# Mutational analysis of a minibinder against a putative pre-16S rRNA nuclease

The target is a putative pre-16S rRNA nuclease from Alphaproteobacteria.

Target sequence: MPDKPQQDVASFLALSPEGPLLGIDPGTKRIGIAASDASRMIASPVGVLVRRRWREDLVHLQSLVDTRGVTGIVLGFPVNMDGSEGPRARSAWQTGINLQTGLGLPVLMWDERLSTFEAEEIIAGNESRGRHGKHWIDAVAASVILRDALAAIDRIEGPTGPA

Starting binder sequence: SKRMRRKAEALIEDVKQLLAEAADNEDDPEEKLAMLKVAYDQFKSIASKFDASDVDEDMQKELKEIEEEFESLIEEAEKEQ

All structures and binding changes described here are computational predictions, not experimental observations.

## Gln42→His

Gln42→His, in the binder's second helix, is predicted to be strongly deleterious. The glutamine lies against target Ile42, Ala43 and Arg147 and hydrogen-bonds to the Ala43 backbone. The variant cannot be placed reliably on the target, perhaps because a rigid ring cannot reproduce that bond.

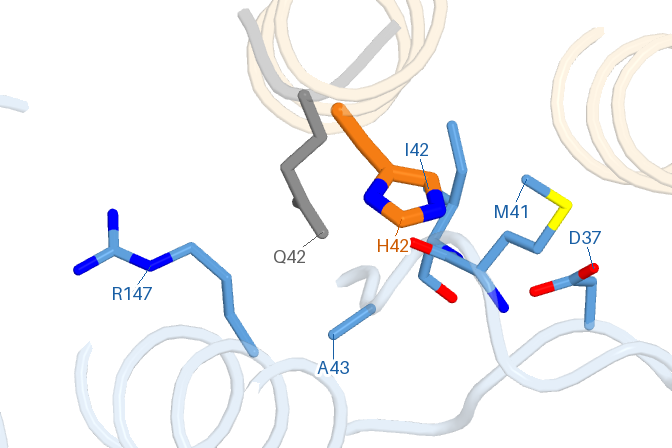
Gln42→His overlaid on the parent's pose, with the old side chain gray, the new one orange and target Ile42, Ala43 and Arg147 among the blue residues. Each close-up shows one of several predicted models, with close polar atoms joined by dashes; the text goes by what most predictions agree on, which may be fewer bonds.

## Ile46→Met

Predicted affinity falls with Ile46→Met, one turn further along. Both side chains touch target Met41, but binder Asp14 loses its hydrogen bond to the target Ser39 backbone. Branched isoleucine may fit more snugly than flexible methionine.

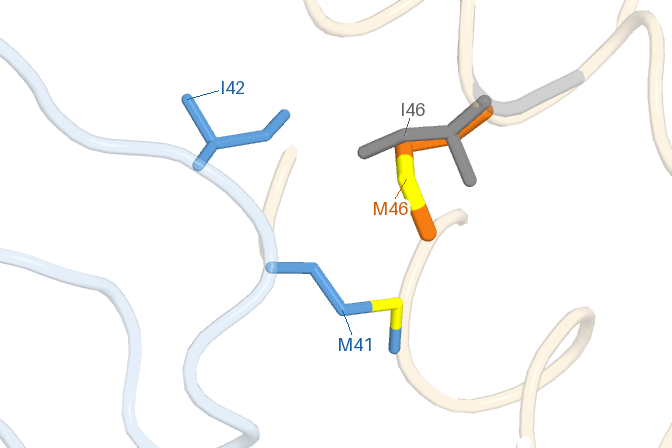
Ile46→Met beside target Met41 and Ile42.

## Gln42→Ile

The Gln42→Ile variant ranks far lower, and its binding geometry is again uncertain. Isoleucine has no polar group to offer the target Ala43 backbone. Together with the histidine result, this suggests that the site needs glutamine's reach and amide.

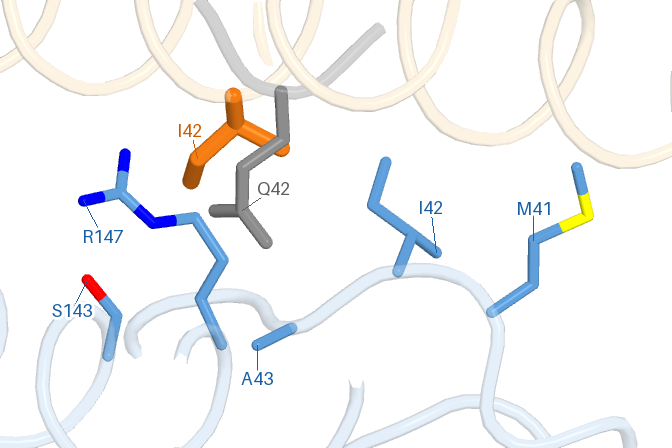
Gln42→Ile with target Ile42, Ala43 and Arg147.

## Glu31→Gln

Glu31→Gln, early in the second helix, is predicted to be beneficial and enters the parent sequence. Either residue rests against target Trp136, where an uncharged amide may be easier to accommodate. Elsewhere, binder Glu30 gains a hydrogen bond to target His135, while Asp14 loses its bond to the target Ser39 backbone. Binder Asp41 forms a salt bridge with target Arg147 but also approaches the like-charged Glu118.

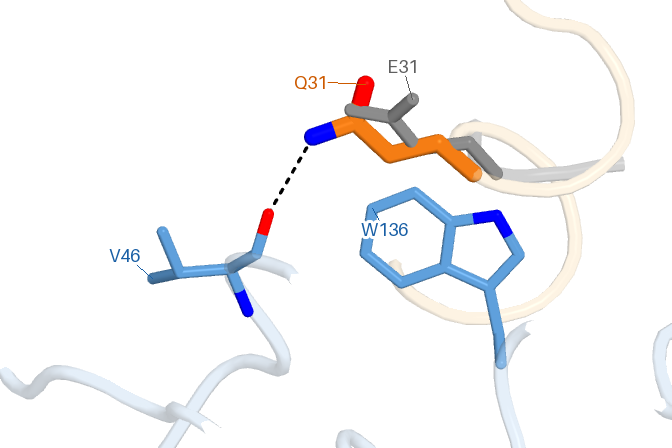
Glu31→Gln with target Val46 and Trp136.

## Arg3→Tyr

In the first helix, Arg3→Tyr is predicted to be neutral and is not retained. Arginine contacts target Thr160 and Gly161, whereas tyrosine meets Gly158 and Pro159 and hydrogen-bonds to Asp154. The target's C-terminal end appears to accept either arrangement.

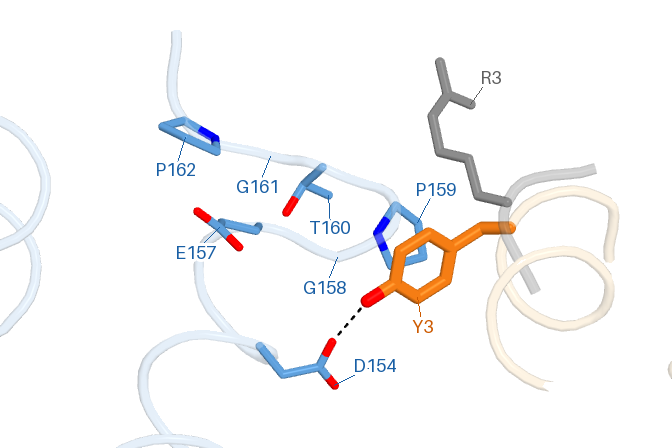
Arg3→Tyr near target Asp154 and Gly158 through Gly161.

## Lys7→Arg

Predicted affinity holds steady with Lys7→Arg, so lysine stays. Arginine preserves the salt bridge to target Asp154 and adds contact with Met41, as does binder Ala10. The shared positive charge probably matters more than the extra surface.

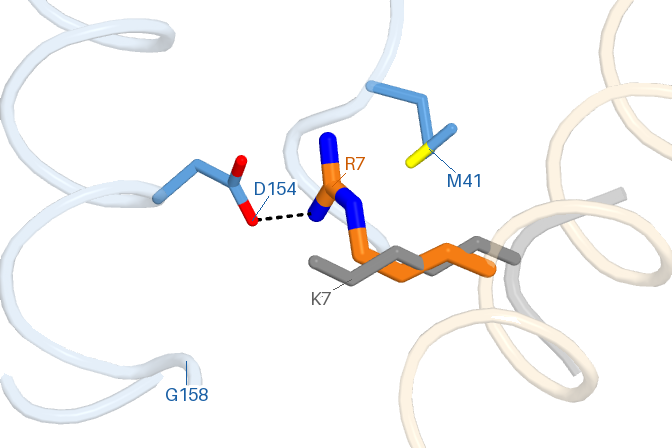
Lys7→Arg with target Met41 and Asp154.

## Glu30→Ser, Gln60→Lys and Glu78→Lys

The variant combining Glu30→Ser, Gln60→Lys and Glu78→Lys ranks lower. The short serine gives up glutamate's hydrogen bond to target His135 and only grazes nearby residues. Positions 60 and 78, in the third helix, make no lasting target contact before or after. The bridge from binder Asp41 to target Arg147 also disappears, but no single mutation can be blamed.

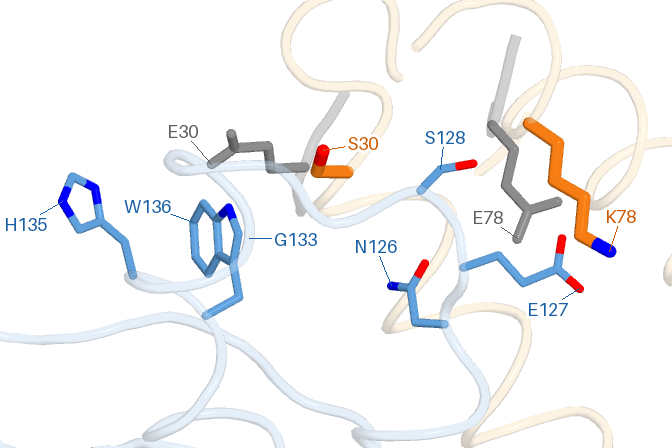
Glu30→Ser and Glu78→Lys with target Asn126, Glu127, His135 and Trp136.

## Gln31→Glu, Val38→Ala and Glu78→Gln

Together, Gln31→Glu, Val38→Ala and Glu78→Gln are predicted to be deleterious. The restored glutamate loses touch with target Trp136. In mid-helix, alanine only brushes target Pro45, where valine covers both Pro45 and Val140. Position 78 stays off the interface. Either loss of packing could contribute.

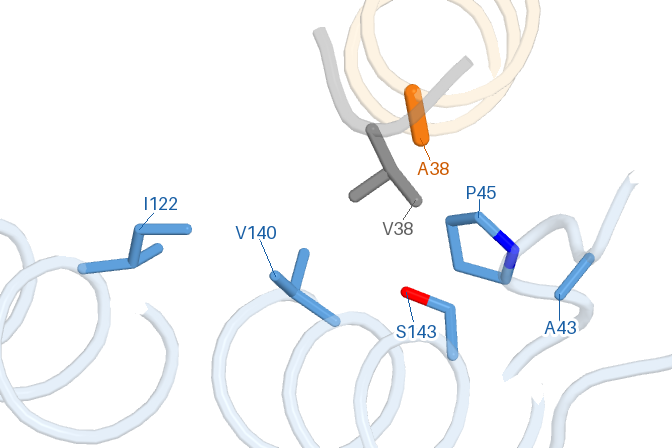
Val38→Ala with target Pro45, Ile122 and Val140.

## Asp14→Leu

Asp14→Leu, in the first helix, leaves predicted affinity about level and is set aside. Aspartate hydrogen-bonds to target Ser39 but sits near the like-charged Asp37. Leucine removes that repulsion and contacts target Asp37, Met41 and Ile42. Losing the hydrogen bond, along with binder Val15's contact with target Ile42, may cancel the benefit.

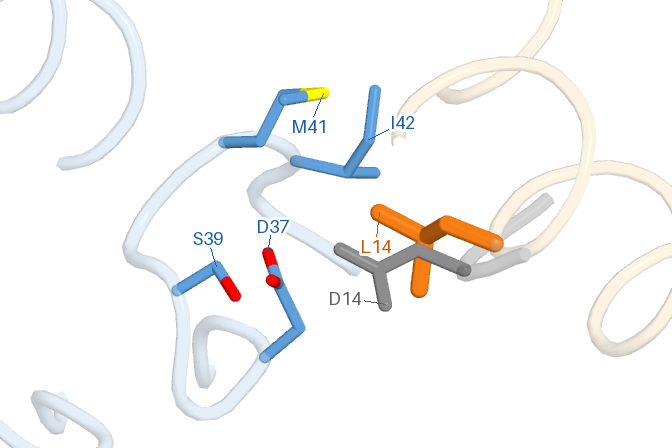
Asp14→Leu among target Asp37, Ser39, Met41 and Ile42.

## Lys37→Thr

The second-helix variant Lys37→Thr ranks alongside the parent sequence, which is kept. Lysine reaches target Ile122 and Ile123 and hydrogen-bonds to the latter's backbone, while threonine merely skims Asn126 and Arg131. Binder Asp41 loses both its attraction to target Arg147 and its repulsion from Glu118. These contacts seem dispensable on balance.

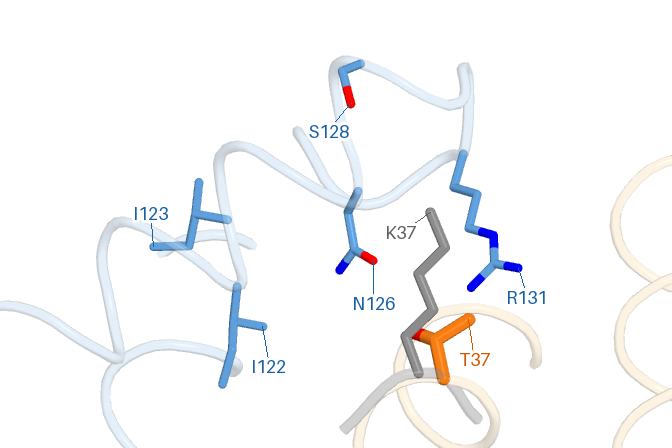
Lys37→Thr with target Ile122, Ile123, Asn126 and Arg131.

## Leu11→Asp

Predicted affinity falls steeply with Leu11→Asp, and no dependable complex emerges. From the first helix, leucine covers target Met41 and Ile42. Burying a carboxylate against these hydrophobic side chains would strip it of water without supplying a partner, a likely source of the penalty.

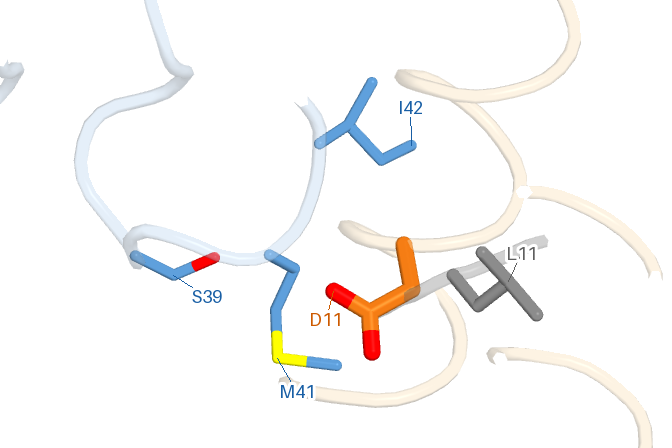
Leu11→Asp facing target Met41 and Ile42.

## Leu11→Ile, Glu30→Ser and Glu78→Arg

The combination of Leu11→Ile, Glu30→Ser and Glu78→Arg is predicted to be neutral and is not carried forward. Isoleucine maintains the hydrophobic contact with target Met41 and Ile42. Serine again forfeits the bond to target His135, while arginine brings position 78 into a salt bridge with target Glu127. Gains and losses may offset one another.

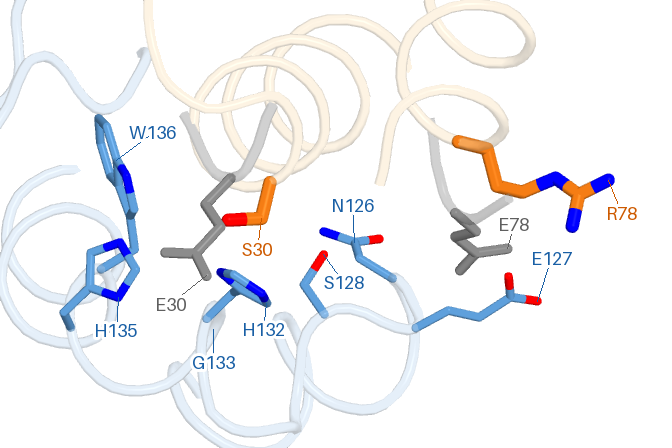
Glu30→Ser and Glu78→Arg with target Glu127, Ser128, His132 and His135.

## Asp14→Thr

Predicted affinity rises with Asp14→Thr, which joins Gln31 in the parent sequence. Threonine gives up the bond to target Ser39, but hydrogen-bonds to the formerly repulsive Asp37 and touches Ile42. Because leucine also removes the charge without a predicted gain, the hydroxyl plausibly makes the difference. Binder Ala10 and Met35 additionally reach target Met41 and Pro45, respectively, while Glu30 loses its bond to target His135.

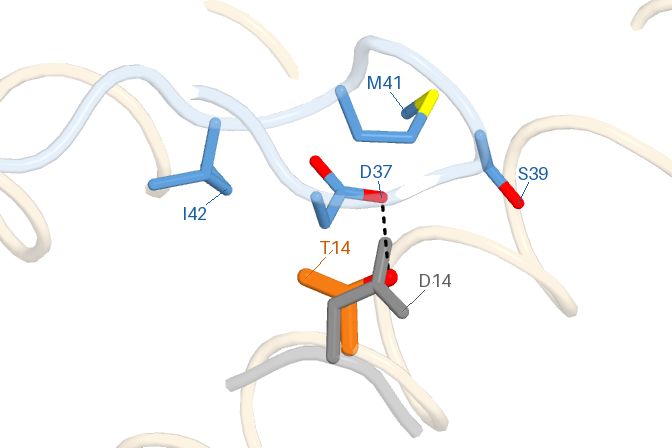
Asp14→Thr with target Asp37, Ser39 and Ile42.

## Glu30→Asp

Glu30→Asp makes little difference to the ranking, and the parent sequence stands. At the start of the second helix, glutamate contacts target His132 and hydrogen-bonds to the Gly133 backbone. The shorter aspartate keeps His132 and trades that bond for contact with His135, apparently an even exchange.

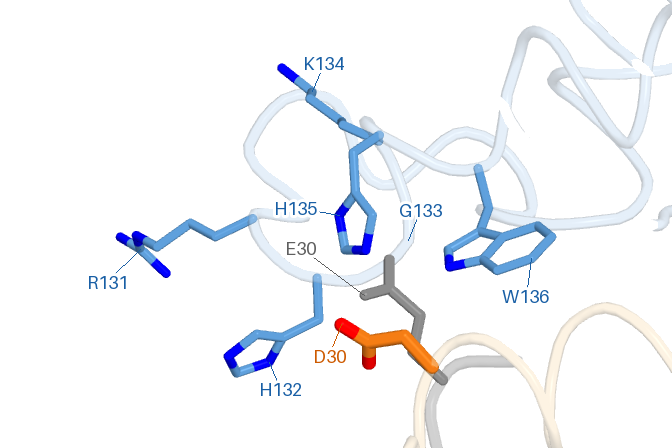
Glu30→Asp beside target His132, Gly133 and His135.

## Glu30→Asp, Ala34→Ile and Met35→Lys

Introduced together, Glu30→Asp, Ala34→Ile and Met35→Lys are predicted to be beneficial, and all enter the parent sequence. Aspartate now hydrogen-bonds to the backbone of target Arg131 and His132. Ala34 makes only glancing contact with target Pro45 and Val140, whereas isoleucine lies against Trp136. Position 35 shifts from Pro45 to the same tryptophan, whose broad ring suits aliphatic chains and cations alike. Binder Arg3 also gains a salt bridge to target Glu157.

Since Glu30→Asp alone is predicted to be neutral, the gain probably requires one or both of the other mutations, although their contributions cannot be separated.

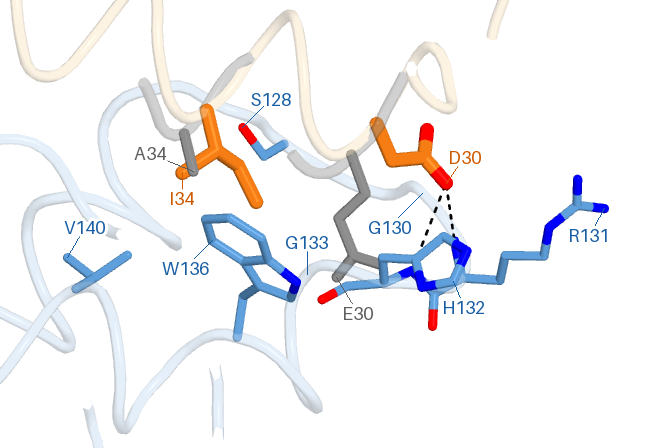
Glu30→Asp and Ala34→Ile with target Arg131, His132, Trp136 and Val140.

## Lys7→Ile

Lys7→Ile ranks lower and is discarded. Lysine lies against target Met41 and pairs with Asp154, while isoleucine scarcely reaches either. Binder Leu11 also loses target Ile42, and Asp30 its bond to the target Arg131 backbone. Given that arginine is tolerated, the position seems to need a long, positive side chain.

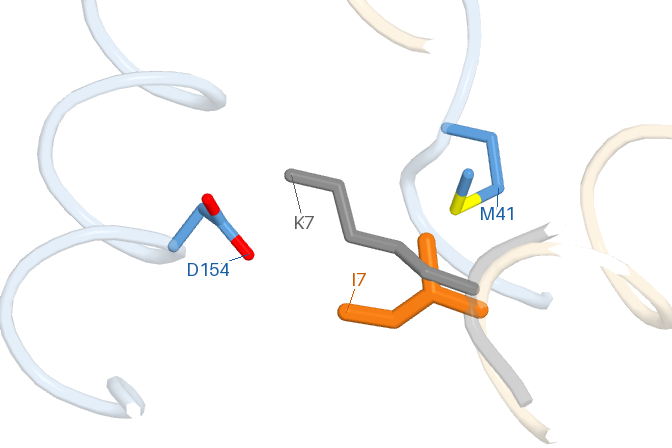
Lys7→Ile with target Met41 and Asp154.

## The final design and the target's preferences

The best design carries Asp14→Thr, Glu30→Asp, Glu31→Gln, Ala34→Ile and Met35→Lys. It ranks far higher than the starting sequence, and its interface is predicted with confidence.

Final binder sequence: SKRMRRKAEALIETVKQLLAEAADNEDDPDQKLIKLKVAYDQFKSIASKFDASDVDEDMQKELKEIEEEFESLIEEAEKEQ

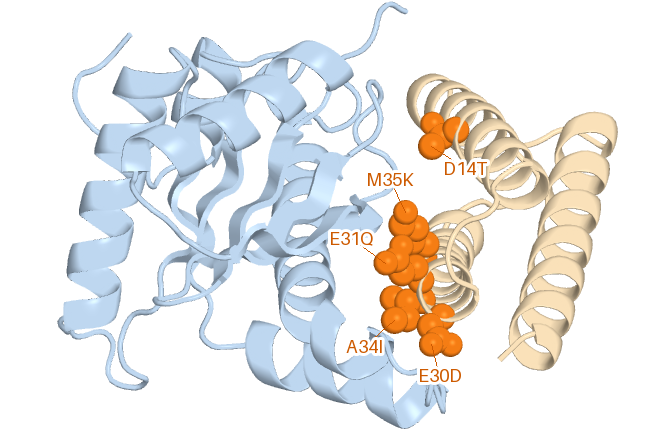
The final complex, with the target pale blue, the binder pale orange and side chains that differ from the start as orange spheres.

The predictions favor hydrophobic cover for target Met41 and Ile42, supplied by leucine (or possibly isoleucine) at binder position 11 and isoleucine at 46. Beside this patch, they favor binder Gln42 bonding to the target Ala43 backbone, lysine or arginine at position 7 for target Asp154, and a small hydroxyl-bearing residue at 14 for target Asp37.

Along the second helix, the preferred arrangement sets binder Gln31, Ile34 and Lys35 against target Trp136, Val38 against target Pro45, and an acidic residue at 30 beside target His132. Most evidence for these positions, apart from 31, comes from combined mutations. Binder positions 3 and 37 appear more permissive.

The predictions argue most strongly against aspartate at position 11 and against replacing Gln42 with histidine or isoleucine. They also disfavor an uncharged, short side chain at 7, methionine at 46, and acidic residues at 14 and 31.